# Substitutions in a nanobody against a bacterial YCII-related domain-containing protein

Target sequence: MQYVYVLKPARAEIALHRPTPAEEAVIEEHFRYQEELNRRGIVLLAGHTTLEDERAFALCVIEAPSEPVARDIMNKDPAVWQGIMTGELFPFRVTMMAEHALQS

Starting nanobody, numbered sequentially along the chain: QVQLQESGGGLVQPGGSLRLSCAASGSTDGLYQMGWYRQVPGKERELVATIFHNGRTKFADSARGRFTISRGNAKNTVYLQMNNLKPEDTAVYYCWSLRFFGGLQDTWGQGTQVTVSS

This is the structural model for those sequences.
């Protein structure tokens, strides 16, 4: 089963690319979390808007055996449990993906 | 916690076959993969084969075509069928599982010796 979780900044300054040093540390931890899960085949795709305003969001498409597991994955994201982002989980279906989607 | 119990190792002549089994018990919700790694003394463990929760499989190049991996009816047991064994397949074979529950978790079995020798 596939899911997407969507993260939105809890503070406007994060959306404006002006996080505190403590928030920067959490953002780095969040990236490492998703990177490890991607290496393990759990995260299928992760990315974020490049906007510098309040519309900013990130998303993470995951494979999970059930919704409770998918929700646990979202809730264990450092950005979520440390409160710098708010998360919402949706059932999802990847219908297509290009082999060369990532830019070098 | 997941516990893994392997069986089926032993001594076999070149060209022979062995079937390894691994049973998972304990907290098995959230299992993504189960499979087999092997290790020769002095070297790192290397992937042999895995089966994903959706039935997809992945094999090391050295195993492709000779080994098969399957899941038992209960879904918490996996089998590695090893055919046409060669001396270079001699190693300790470890069952391995990948699970996410309260965090990412790798679990390893105790290992079972496979020896291919005349």
């Amino acid at each position: 089963m596939q899911y997407v979780y969507v993260l939105k900044p809890a503070r406007a300054e994060i959306a404006l690319h002006r996080p505190t040093p403590a928030e920067e540390a959490v953002i780095e931890e969040h990236f490492r979390y998703q990177e490890e899960l991607n290496r393990r085949g759990i995260v299928l795709l992760a990315g974020h808007t490049t906007l510098e305003d309040e519309r900013a969001f990130a998303l993470c498409v995951i494979e999970a055996p059930s919704e409770p597991v998918a929700r646990d994955i979202m809730n264990k994201d450092p950005a979520v449990w440390q409160g710098i982002m708010t998360g919402e989980l949706f059932p999802f279906r990847v219908t297509m993906m290009a082999e060369h989607a990532l830019q070098s | 916690q997941v516990q893994l119990q392997e069986s089926g190792g032993g001594l076999v002549q070149p060209g022979g076959s062995l079937r390894l089994s691994c049973a998972a018990s304990g907290s098995t919700d959230g299992l993504y993969q189960m499979g087999w790694y092997r290790q020769v003394p002095g070297k790192e463990r290397e992937l042999v084969a895995t089966i994903f929760h959706n039935g997809r499989t992945k094999f090391a190049d050295s195993a492709r075509g000779r080994f098969t991996i399957s899941r038992g009816n209960a879904k918490n047991t996996v089998y590695l069928q090893m055919n046409n064994l060669k001396p270079e397949d001699t190693a300790v074979y470890y069952c391995w599982s990948l699970r996410f529950f309260g965090g990412l978790q790798d679990t390893w079995g105790q290992g079972t010796q496979v020896t291919v020798s005349s």

All structures and binding effects were computational predictions, not experimental measurements.

## Y32H

The Y32H variant, altered in CDR1, was predicted to be a far better binder than the starting design, which had no reliable binding mode. H32 packed against target I42 and hydrogen-bonded to the backbone of target E63, suggesting that a compact polar ring suited this junction of loop and strand. This variant became the running best.

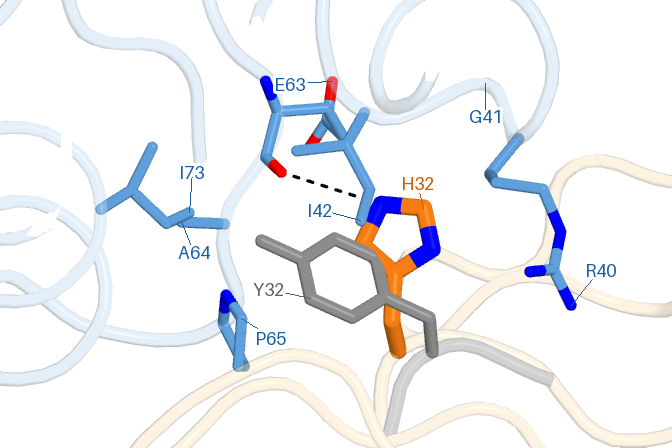
Y32H near target I42 and E63, with the old side chain gray, the new one orange and target residues blue. In every panel, a dashed line is a polar contact in that particular model; only those that persist from model to model count as bonds in the text.

## L104F

With L104F in CDR3, predicted binding became much worse. L104 had packed against L37 and R40 on a target helix, whereas the variant could not be placed with confidence. The rigid, bulkier ring may have fitted that surface poorly.

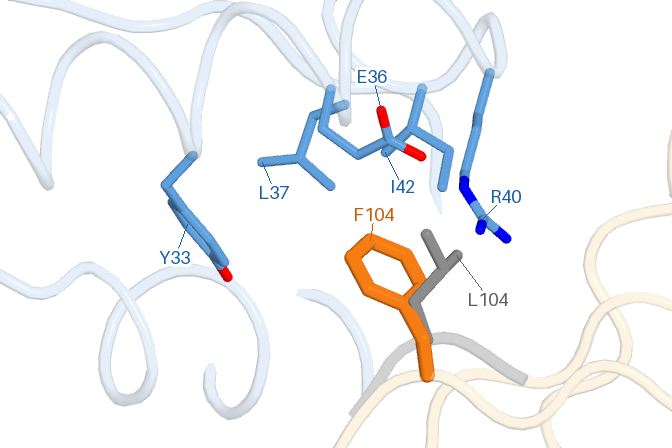
L104F beside target E36, L37 and R40.

## L104D

Predicted binding fell sharply with L104D, and no dependable complex emerged. Although aspartate could in principle pair with target R40, it probably could not replace leucine's nonpolar packing against target L37.

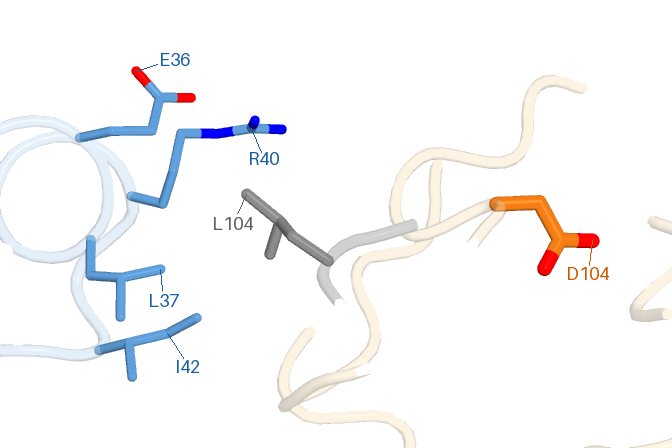
L104D, superimposed on the earlier design's pose, beside target L37 and R40.

## L31E

The prediction for L31E in CDR1 was greatly reduced binding, with no well-defined pose. L31 had only grazed target P65, so lost contact hardly explained the size of the effect. The added charge may have disturbed the loop carrying H32.

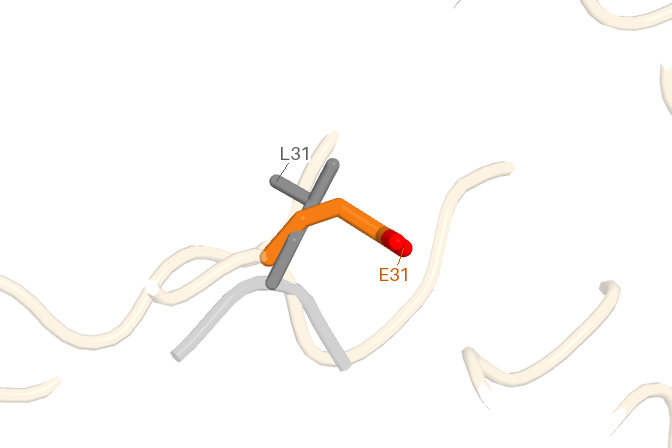
L31E, with no target residue close enough to be shown.

## D106I

With D106I in CDR3, the modelled binder held the target far less firmly. D106 had formed a salt bridge with target R40, which nonpolar isoleucine could not reproduce, and the variant's placement was uncertain.

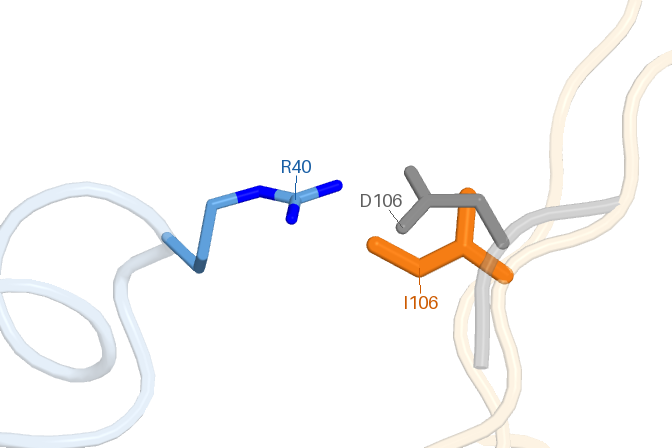
D106I, superimposed on the earlier design's pose, beside target R40.

## D106Q

Against the running best, the D106Q variant was predicted to bind more weakly. The salt bridge gave way to marginal contact with target R40, although binder F52 gained packing on target G41. Neutral, polar glutamine cost less than isoleucine had, but both results pointed to a need for negative charge.

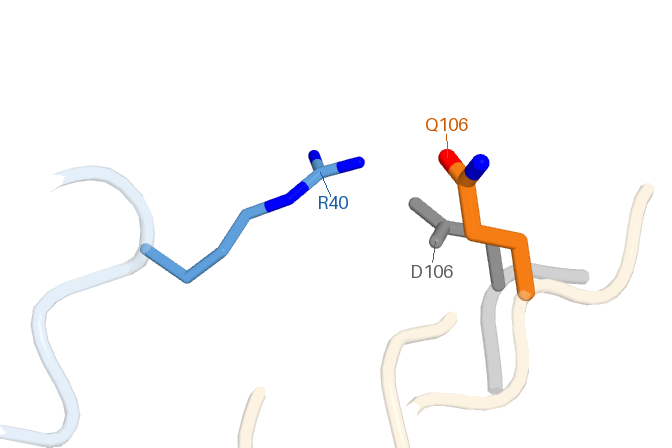
D106Q beside target R40.

## F100Y

The F100Y variant, altered in CDR3, looked like a much worse binder than the running best in the predictions. F100 had nestled among the target's helical residues Y33, L37, D72, I73 and K76, while Y100 gave no credible pose. The added hydroxyl probably lacked room or a hydrogen-bonding partner there.

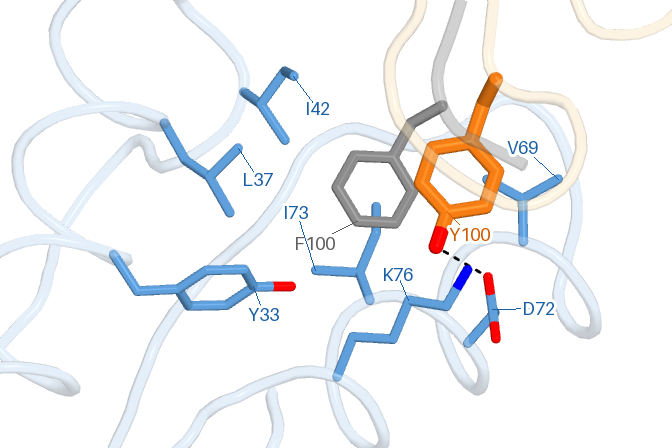
F100Y among target Y33, L37, D72, I73 and K76.

## H53N

For H53N in CDR2, computed binding worsened greatly. H53 had hydrogen-bonded to target E63 and packed along target E63, A64 and P65, but the variant had no reliable pose. Asparagine could still donate hydrogen bonds, so the missing ring was a plausible cause.

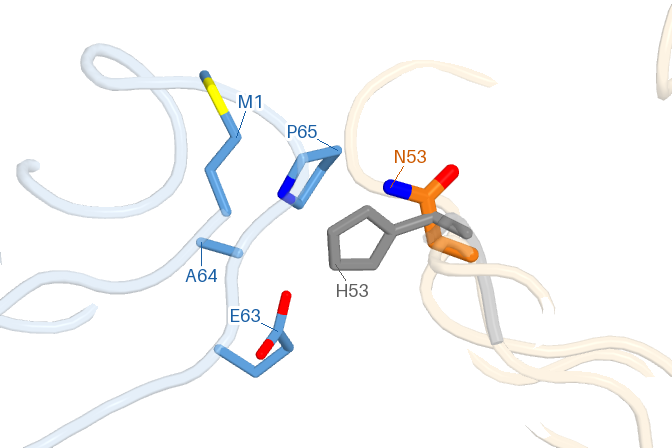
H53N near target E63, A64 and P65.

## H53F

Predicted binding went up with H53F. F53 gave up the hydrogen bond to target E63 but kept the packing along E63, A64 and P65. Elsewhere, binder R56 gained a salt bridge with target E63, and binder F52 packed on target G41. A nonpolar ring apparently suited this surface while leaving E63 available to a charged partner. The running best now carried Y32H and H53F.

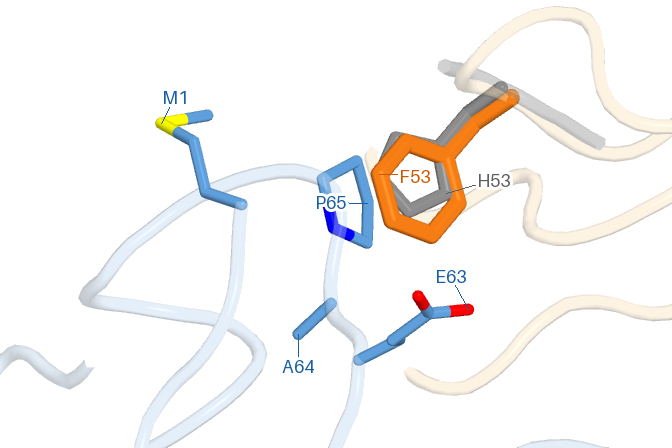
H53F near target E63, A64 and P65.

## H32F

The prediction for H32F was essentially unchanged binding. F32 lost the hydrogen bond to the target E63 backbone but extended its packing from target I42 to A64, P65, V69 and I73. Binder N54 gained a hydrogen bond to target E63 and binder L104 gained packing on target E36, while binder F52 lost its contact with target G41. These gains and losses seemed to cancel, and H32 was retained.

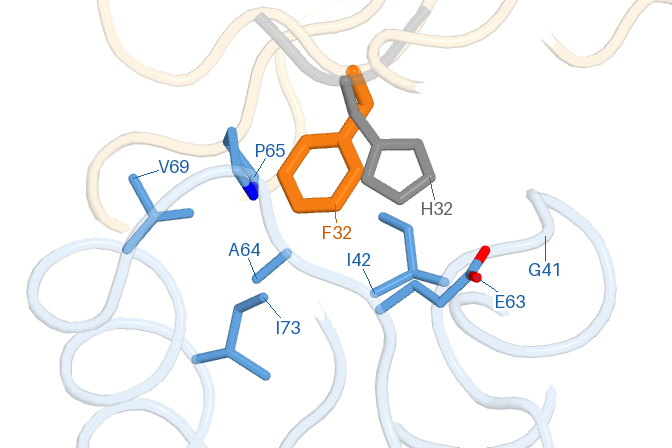
H32F among target I42, E63, A64, P65, V69 and I73.

## F53I

With F53I, the modelled binder held the target less firmly. I53 still packed along target E63, A64 and P65, but the binder lost both the R56 salt bridge and the F52 contact. Binder H32 also shifted its hydrogen bond from the backbone of target E63 to that of G41, against which it now packed. A flat ring may have positioned its neighbors better than a branched chain did.

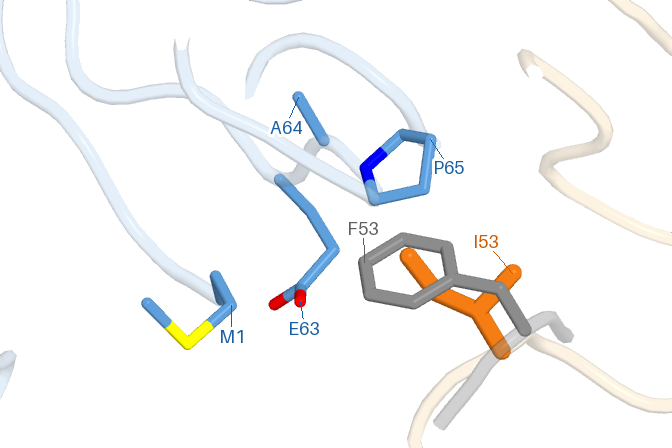
F53I near target E63, A64 and P65.

## L31I

Compared with the running best, the L31I variant was predicted to bind more tightly. Both residues made only glancing contact with target P65, so the contacts did not explain the gain. An effect of isoleucine's branching on CDR1 shape was one possibility. L31I joined Y32H and H53F in the running best.

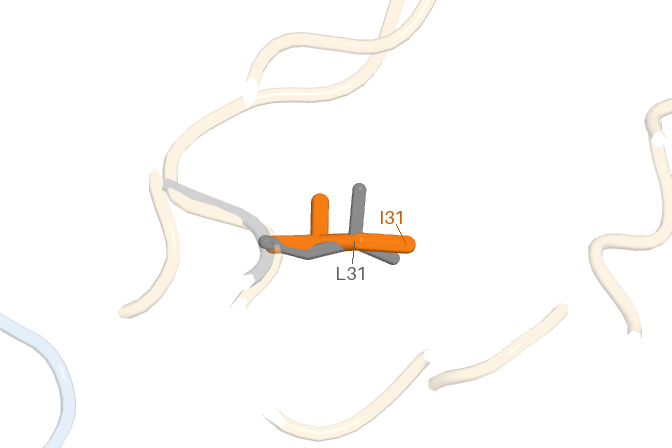
L31I, with no target residue close enough to be shown.

## H32F alongside I31

With I31 present, the H32F variant looked like a worse binder than the running best in the predictions. F32 again traded the hydrogen bond to the target E63 backbone for wider packing on I42, A64, P65, V69 and I73. This time, no gains accompanied it elsewhere. The value of the exchange thus appeared to depend on the neighboring residue.

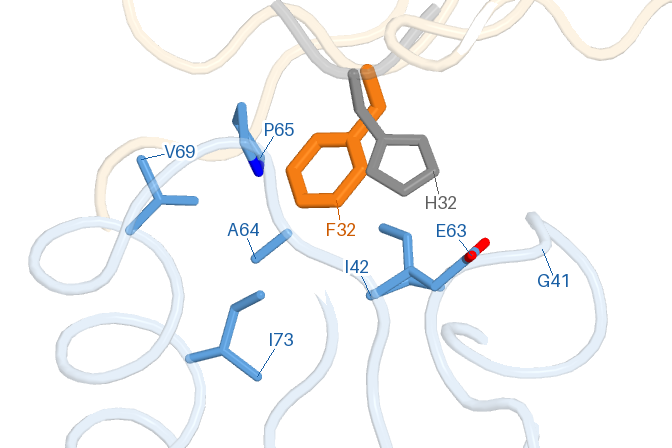
H32F among target I42, E63, A64, P65, V69 and I73.

## L104I

With L104I, predicted binding got worse. In the running best at this stage, L104 packed against target E36 and L37, whereas I104 retained only L37. Branching closer to the backbone may have limited its reach along the helix.

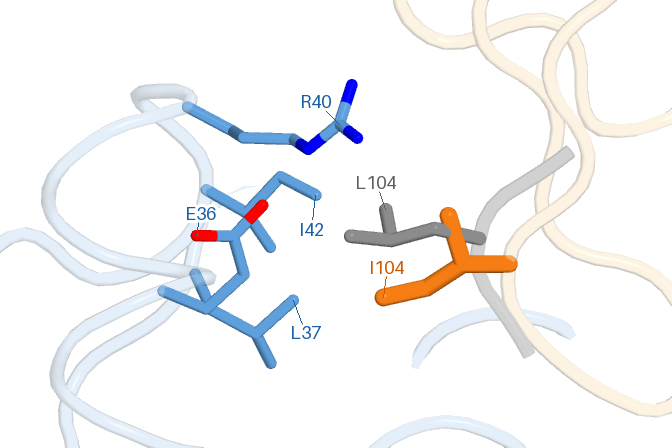
L104I beside target E36, L37 and R40.

## F53H

Predicted binding went down with the reversion F53H. H53 kept the packing along target E63, A64 and P65 and regained its hydrogen bond to E63, but the salt bridge from binder R56 disappeared. Binder H32 gained a hydrogen bond to the target G41 backbone, and binder F100 and F101 gained packing on target I42 and P68, respectively. These additions did not compensate, consistent with arginine being the better partner for E63.

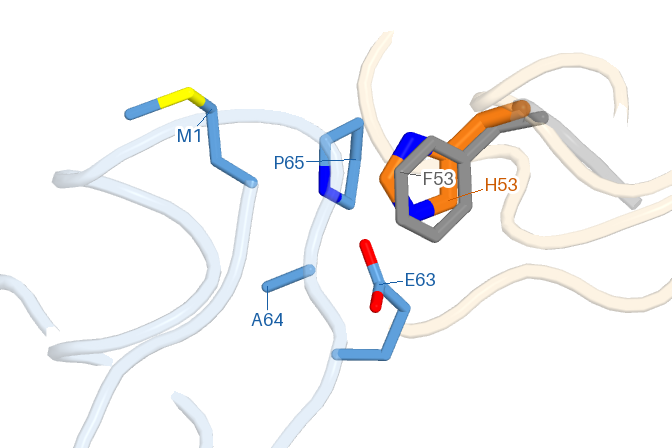
F53H near target E63, A64 and P65.

## F101Y

The prediction for F101Y in CDR3 was little or no change in binding. Either ring merely brushed target D72, so this peripheral position probably had room for a hydroxyl, unlike position 100. F101 was retained.

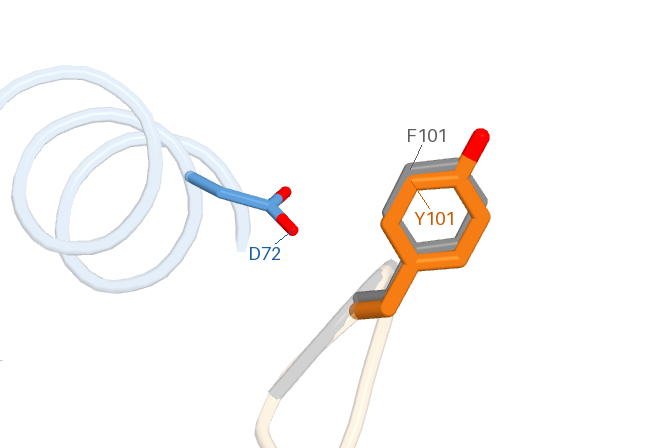
F101Y near target D72.

## L104V

With L104V, the modelled binder held the target less firmly. Leucine's packing against target E36 and L37 was replaced by faint contacts with L37, R40 and I42. Valine was probably too short to rest fully against the helix.

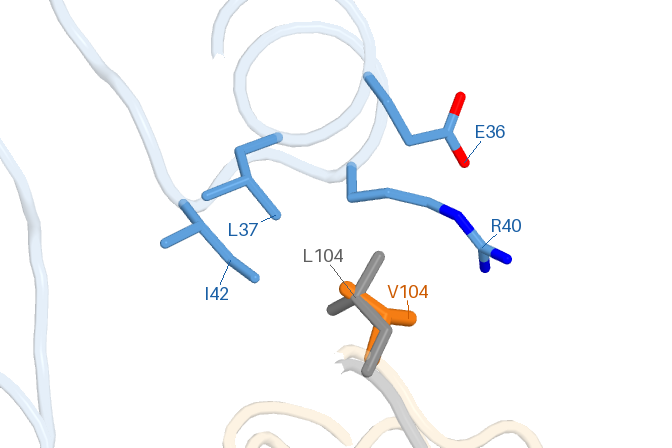
L104V beside target E36, L37, R40 and I42.

## Final design

The best design combined L31I, Y32H and H53F. It was predicted to bind far better than the starting nanobody, although confidence in its interface was moderate.

Final sequence: QVQLQESGGGLVQPGGSLRLSCAASGSTDGIHQMGWYRQVPGKERELVATIFFNGRTKFADSARGRFTISRGNAKNTVYLQMNNLKPEDTAVYYCWSLRFFGGLQDTWGQGTQVTVSS

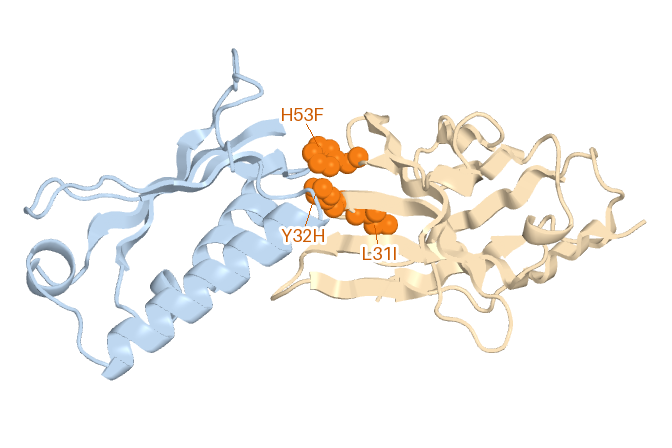
The final complex, with the target pale blue, the binder pale orange and side chains that differ from the start as orange spheres.

## What the predictions favored

On the target's helices, the predictions favored three binder side chains: phenylalanine at 100 among target Y33, L37, D72, I73 and K76, leucine at 104 against E36 and L37, and negatively charged aspartate at 106 opposite R40. The model also showed binder L98 packing on target R40, Q33 hydrogen-bonding to the R40 backbone and the G102 backbone hydrogen-bonding to target D72, though none of these three positions was varied.

Along the adjoining loops and strand, the predictions favored histidine at binder position 32, which packed on target I42 and hydrogen-bonded to the E63 backbone. They also favored a nonpolar aromatic ring at 53 over target E63, A64 and P65, accompanied by binder R56 pairing with E63 and F52 resting on G41. Isoleucine was preferred at 31 despite minimal contact, while 101 accepted either phenylalanine or tyrosine.

The predictions argued against tyrosine at binder positions 32 and 100, acidic residues at 31 and 104, loss of the charge at 106 and ringless side chains at 53. At 104, even nonpolar replacements that were bulkier, shorter or differently branched than leucine were disfavored.